Interviewer: The target is the sulfur carrier protein ThiS from Betaproteobacteria.

Target sequence: MITIELDDQPLELPAVLTLDALLDRQGVAPETVATAVDGVFVARSARANCQLADGARVTLFQPIVGG

Starting minibinder: SEKQRRKIREMFELIEKAFRKLDRLVRKFRNGTFTREDLKEYKKGLERIEKLLFLIQASDPDPETVKRIIKYLFALDKFHDLYDRMVEWVEENQ

Modelled complex:
């Protein structure tokens, strides 16, 4: 069990996941967000190679649609 | 602060300039005149935009600035998708 932060909310995971796997687990379509981990931009194409260690801070950037 | 707003405006101007250079390089890629040196310049441009955007975000900017950052992050993802294709193309054609 590891714990990460997703937009400042703790989230327990059964194992280390990649960022794309995290998004899939959370039901987030990959093209609907931009992402950063620990303050560093992670391009959509690089998410599969981005492993989320215990204590990782993940930020999702979503545009405001429709206002 | 007015000093902070001017600095952020200058950073966005640099980001816009970098995106225009990337656009020119994309046109070369689509026209088939793209070179290994162009690929190096493209990667440098991606890195510059990433650094500038996160410097702006680290300044705890107002919501209008955050909306601008998000727009550019989505654009950056699209240019990253093209980068992967550019690498493959250069390896096959250079």

Designer: Every structure and binding outcome here is a computed prediction, and none comes from a measurement.

Interviewer: How do you rate leucine in place of the binder's Phe74?

Designer: Very harmful to predicted binding. Phe74, on the third helix, lies against the target's Thr32, Val33, Ala34 and Pro63. With leucine, no reliable bound structure emerges. A broad, flat ring probably covers this patch of small side chains in a way that leucine cannot.

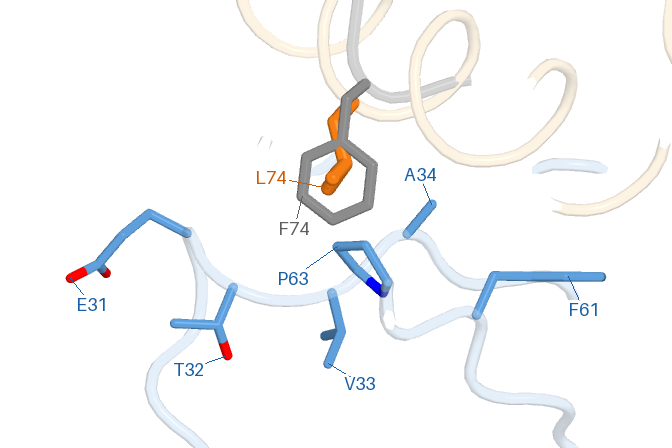
Leucine in place of Phe74 near the target's Thr32, Val33, Ala34 and Pro63, with the old side chain gray, the new one orange and target residues blue. These views use one predicted model apiece and draw its polar contacts as dashes; the discussion ignores those that don't recur across predictions.

Interviewer: Would threonine in place of the binder's Asp77 be worth keeping?

Designer: No, predicted binding declines sharply. Asp77, also on the third helix, hydrogen bonds to the backbone of the target's Arg44. The threonine variant has no dependable placement on the target. A neutral hydroxyl may be a poor substitute for a carboxylate, which readily accepts backbone hydrogen bonds.

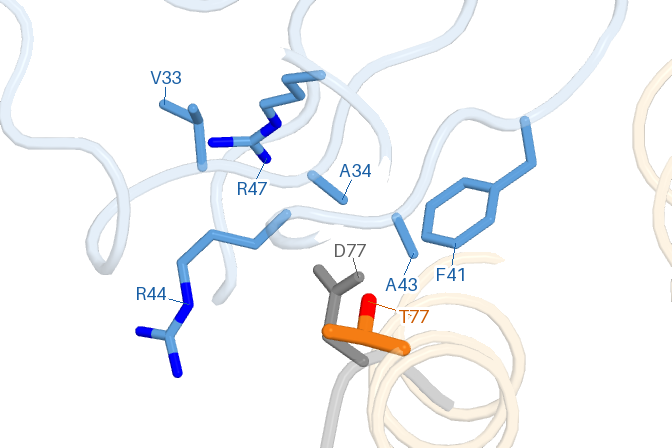
Threonine in place of Asp77, with the target's Ala43, Arg44 and Arg47.

Interviewer: Is phenylalanine in place of the binder's Leu76 enhancing, neutral or detrimental?

Designer: Strongly detrimental, by prediction. Leu76 rests against the target's Phe41 from the third helix, and with phenylalanine the modelled complex becomes uncertain. Both side chains are hydrophobic, so I suspect the larger, stiffer ring lacks room.

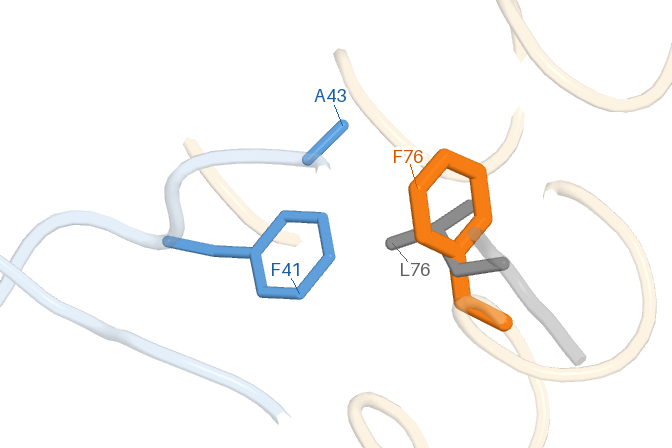
Phenylalanine in place of Leu76, beside the target's Phe41 and Ala43.

Interviewer: Is the binder improved by aspartate in place of its Glu50?

Designer: It appears not; computed binding is far worse. Glu50, on the second helix, leans on the target's Phe41, whereas the aspartate variant finds no convincing way to dock. The charge is unchanged, but the chain is a carbon shorter, which may cost packing against the ring and draw the charge too close.

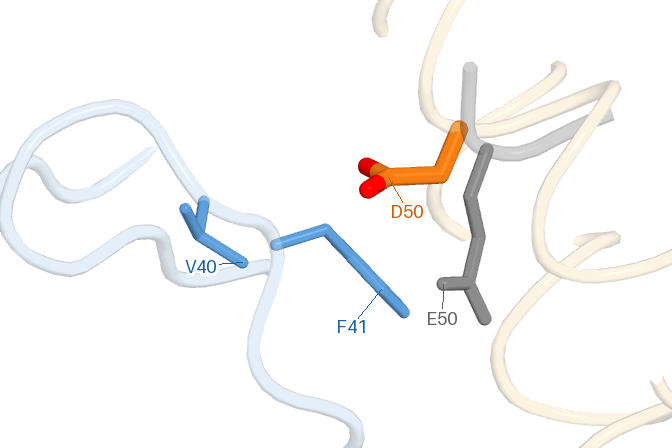
Aspartate in place of Glu50, near the target's Val40 and Phe41.

Interviewer: Does glutamate in place of the binder's Asp77 make a weaker or stronger partner?

Designer: Weaker, in the prediction. Glutamate keeps the hydrogen bond to the target's Arg44 backbone, adds salt bridges to Arg44 and Arg47, and presses against Phe41, Ala43 and Arg44. Those richer contacts don't explain the decline. Perhaps aspartate makes the backbone bond with less strain than the longer chain.

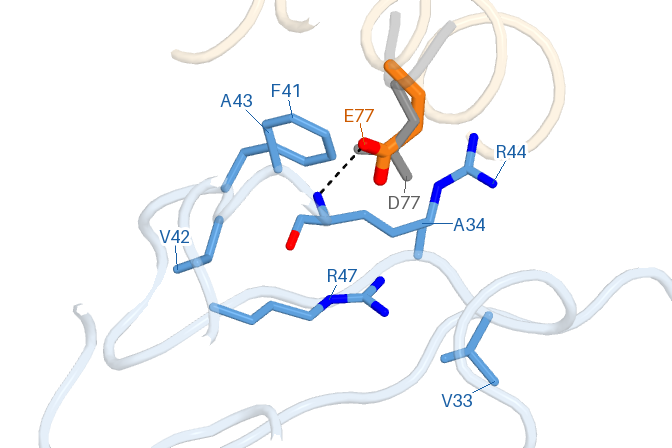
Glutamate in place of Asp77, among the target's Phe41, Ala43, Arg44 and Arg47.

Interviewer: With isoleucine in place of the binder's Leu73, is binding tightened or loosened?

Designer: Greatly loosened, as modelled. From the third helix, Leu73 nestles among the target's Ala34, Phe41 and Phe61. With isoleucine, there is no trustworthy bound arrangement. The two are the same size but branch at different points, so this site probably demands a particular shape.

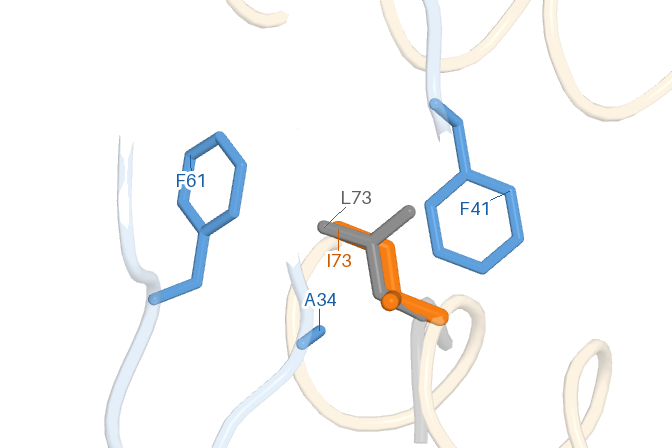
Isoleucine in place of Leu73, facing the target's Ala34, Phe41 and Phe61.

Interviewer: What is your rating of phenylalanine in place of the binder's Ile70?

Designer: Most likely very harmful, going by the prediction. Ile70, on the third helix, sits against the target's Phe61, Gln62 and Pro63. The phenylalanine variant cannot be placed with confidence, possibly because its ring overfills a space suited to a compact side chain. The starting binder remains the best design so far.

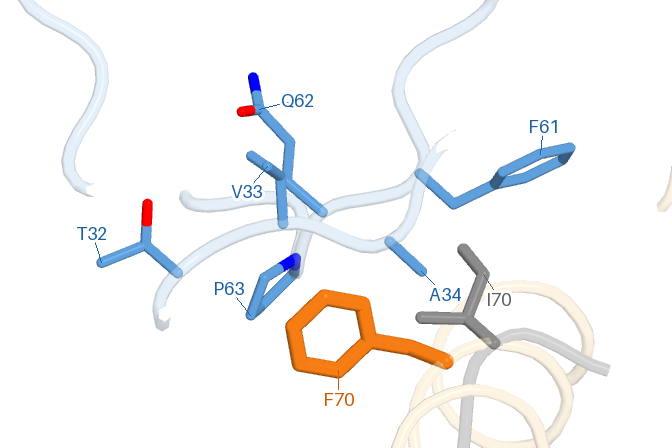
Phenylalanine in place of Ile70, near the target's Phe61, Gln62 and Pro63.

Interviewer: If tyrosine were adopted in place of the binder's Gln57, would it be worth keeping?

Designer: Yes, predicted binding improves. Gln57, on the second helix, touches the target's Phe61, and tyrosine does the same. Its aromatic ring plausibly gives that phenylalanine a broader, less polar partner than an amide does. This becomes the best design so far, and Tyr57 carries forward.

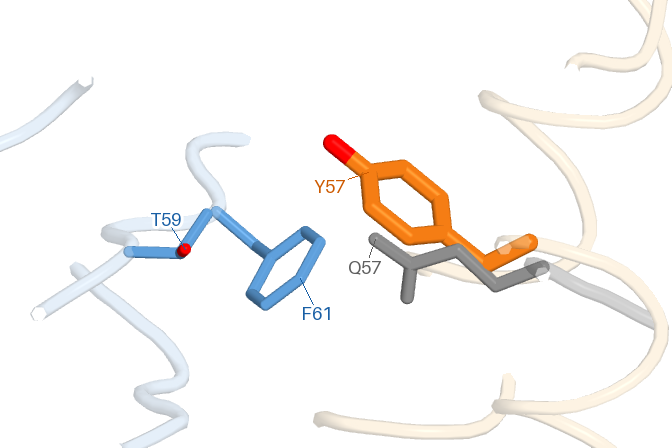
Tyrosine in place of Gln57, beside the target's Thr59 and Phe61.

Interviewer: How would you classify methionine in place of the binder's Phe54?

Designer: Strongly enhancing for predicted affinity. In the Tyr57 design, Phe54 reaches from the second helix to the target's Ala36, Gly39, Phe41 and Phe61. Methionine meets the same residues, so the contacts alone don't explain the gain. My inference is that its slim, flexible chain settles between the target's rings more comfortably. The best design so far now carries Met54 and Tyr57.

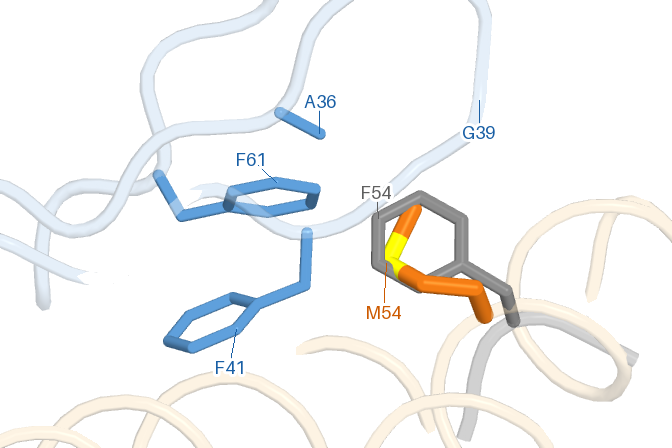
Methionine in place of Phe54, with the target's Ala36, Gly39, Phe41 and Phe61.

Interviewer: Does arginine in place of the binder's Lys3 improve on that design?

Designer: It appears not; predicted binding is about the same. Neither side chain makes lasting contact with the target from this spot on the first helix, and the positive charge is preserved. Lys3 stays.

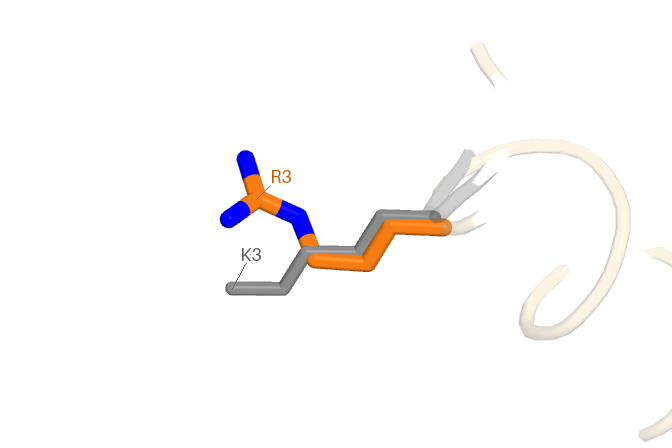
Arginine in place of Lys3, with no target residue close enough to show.

Interviewer: Is the variant with serine in place of the binder's Asp77 a weaker or stronger partner?

Designer: Much weaker, the prediction suggests. In the best design so far, Asp77 both rests against the target's Arg44 and bonds to its backbone. Serine does neither and only grazes the target's Phe41, while the binder's Met54 loses touch with the target's Ala36. As with threonine, a small hydroxyl side chain seems unable to anchor this helix.

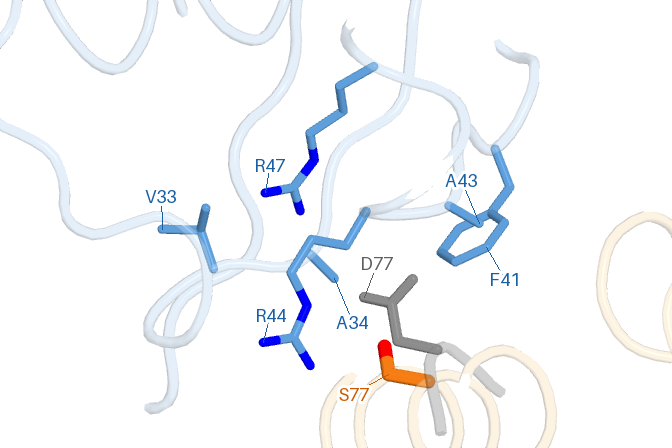
Serine in place of Asp77, near the target's Phe41, Ala43 and Arg44.

Interviewer: Does lysine in place of the binder's Arg48 tighten or loosen binding?

Designer: Seemingly neither, as computed. Although position 48 is on the second helix, which does meet the target, neither arginine nor lysine makes a stable contact from there. Trading one positive charge for another presumably matters little, and Arg48 stays.

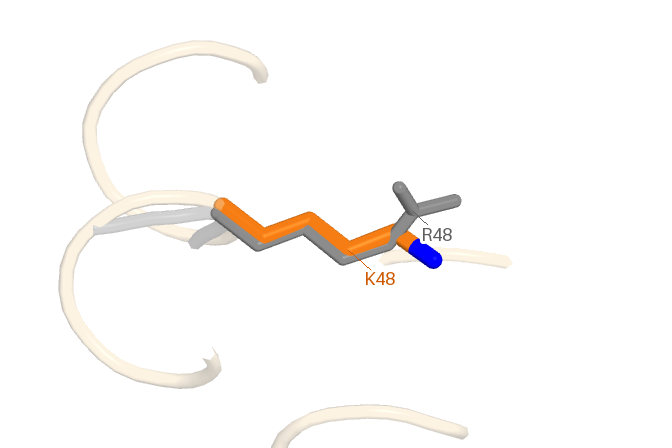
Lysine in place of Arg48, with no target residue within drawing range.

Interviewer: How does methionine in place of the binder's Val66 rate?

Designer: Neutral, most likely, for predicted binding. Val66, on the third helix, has no persistent contact with the target, while the longer methionine reaches the target's Phe61. That may add little because the binder's Met54, Tyr57, Ile70 and Leu73 already surround the ring. The mutation is not kept.

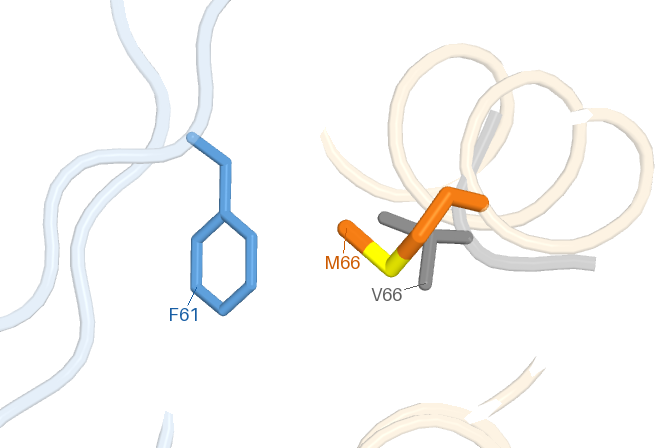
Methionine in place of Val66, near the target's Phe61.

Interviewer: Would you keep methionine in place of the binder's Glu50?

Designer: No, modelled binding falls steeply. Methionine lies against the target's Phe41 just as glutamate does, but the binder's Met54 no longer meets the target's Ala36, hinting at disturbed packing nearby. Aspartate keeps the charge and methionine offers reach, yet both fare badly, so this position may need glutamate's combination of the two.

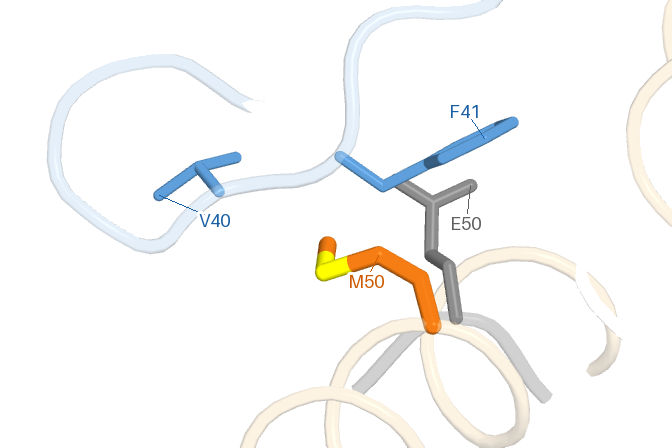
Methionine in place of Glu50, beside the target's Val40 and Phe41.

Interviewer: Is valine in place of the binder's Ile70 enhancing, neutral or detrimental?

Designer: Neutral, by prediction. Valine retains isoleucine's contacts with the target's Phe61 and Gln62 but gives up Pro63. Both branch at the beta carbon, next to the backbone, and that shared shape may matter more than reaching the proline. With nothing gained, Ile70 stays.

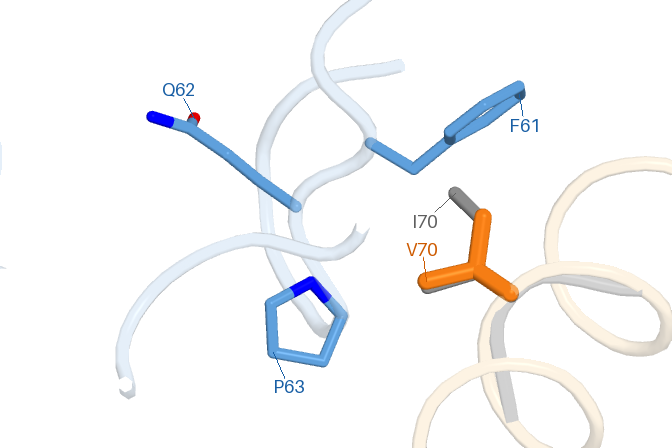
Valine in place of Ile70, with the target's Phe61, Gln62 and Pro63.

Interviewer: Is the binder improved by tyrosine in place of its Leu73?

Designer: Apparently not; predicted binding worsens greatly. Tyrosine touches the target's Ala34, Phe41 and Phe61, as leucine does, but the binder's Met54 parts from the target's Phe41. The bulky ring may crowd its neighbors. Together with the isoleucine variant, this suggests a site particular about both size and shape.

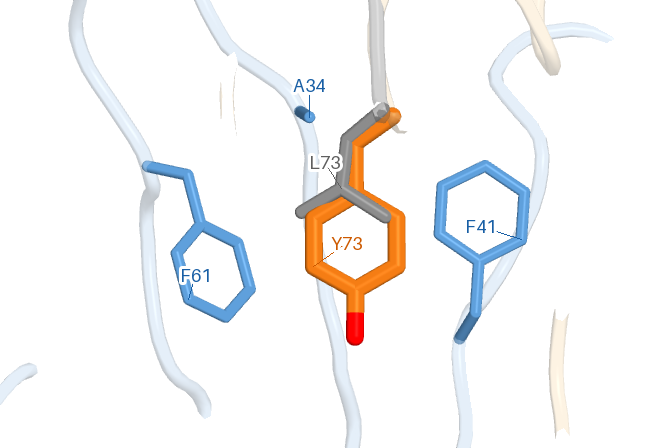
Tyrosine in place of Leu73, among the target's Ala34, Phe41 and Phe61.

Interviewer: Does tryptophan in place of the binder's Asp77 give a weaker or stronger partner?

Designer: A far weaker one, as modelled. Tryptophan gives up the packing and backbone bond with the target's Arg44 and lies against the target's Glu31 and Val33 instead. The binder's Met54 also loses the target's Ala36, and the binder's Leu76 loses the target's Phe41. The large ring seems to unsettle the wider interface while removing a polar anchor.

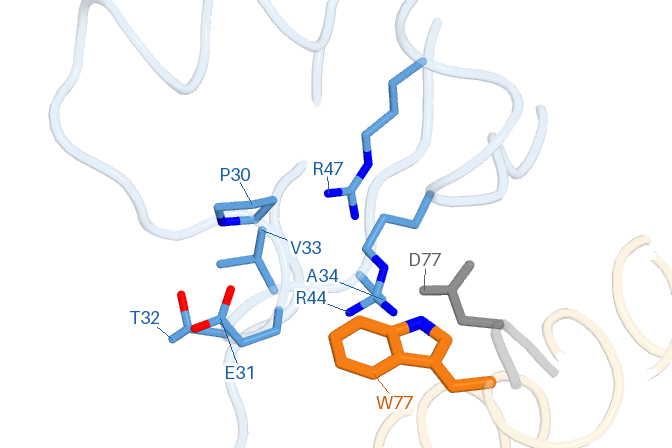
Tryptophan in place of Asp77, with the target's Glu31, Val33 and Arg44.

Interviewer: With leucine in place of the binder's Ile70, is binding tightened or loosened?

Designer: Greatly loosened, by the look of the prediction. Leucine meets the target's Phe61, Gln62 and Pro63, just like isoleucine, yet the binder's Met54 slips away from the target's Ala36. Valine is tolerated here while leucine and phenylalanine are not, which suggests that the fit depends on beta branching.

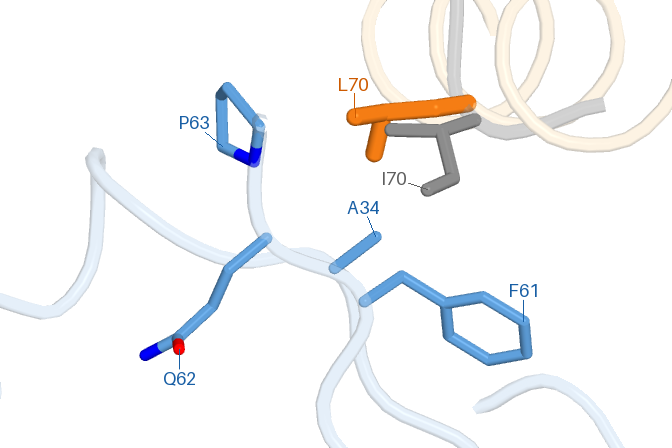
Leucine in place of Ile70, near the target's Phe61, Gln62 and Pro63.

Interviewer: Which design is best overall?

Designer: The one with tyrosine in place of Gln57 and methionine in place of Phe54. It is predicted to bind far better than the starting binder, with a confidently modelled interface in which its Tyr57 touches the target's Thr59 as well as Phe61.

Final sequence: SEKQRRKIREMFELIEKAFRKLDRLVRKFRNGTFTREDLKEYKKGLERIEKLLMLIYASDPDPETVKRIIKYLFALDKFHDLYDRMVEWVEENQ

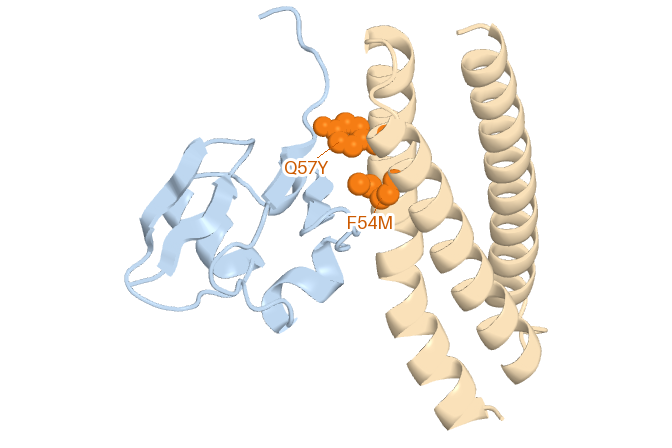
The whole final complex, with the target pale blue, the binder pale orange and the changed side chains, Met54 and Tyr57, as orange spheres.

Interviewer: What does this target want from a binder?

Designer: The predictions favor closely fitted packing around the target's Phe41 and Phe61, supplied by the binder's second and third helices. On the binder, that means flexible methionine at 54, aromatic tyrosine at 57, beta-branched isoleucine or valine at 70, leucine at 73 and 76, and glutamate at 50. The binder's Phe74 supplies a broad ring for the target's Thr32 to Ala34 stretch and Pro63.

They also favor a short carboxylate at binder position 77, bonded to the target's Arg44 backbone; every replacement tried fares worse. Nearby, the binder's Asp81 forms a salt bridge with that arginine and its His80 rests on the target's Ala43, though neither is tested by mutation.

The predictions argue against rings at binder positions 70, 73, 76 and 77, against shortening or neutralizing its Glu50, and against treating leucine and isoleucine as interchangeable. Charge-preserving mutations away from the interface change little, and extra contacts alone do not ensure better predicted binding.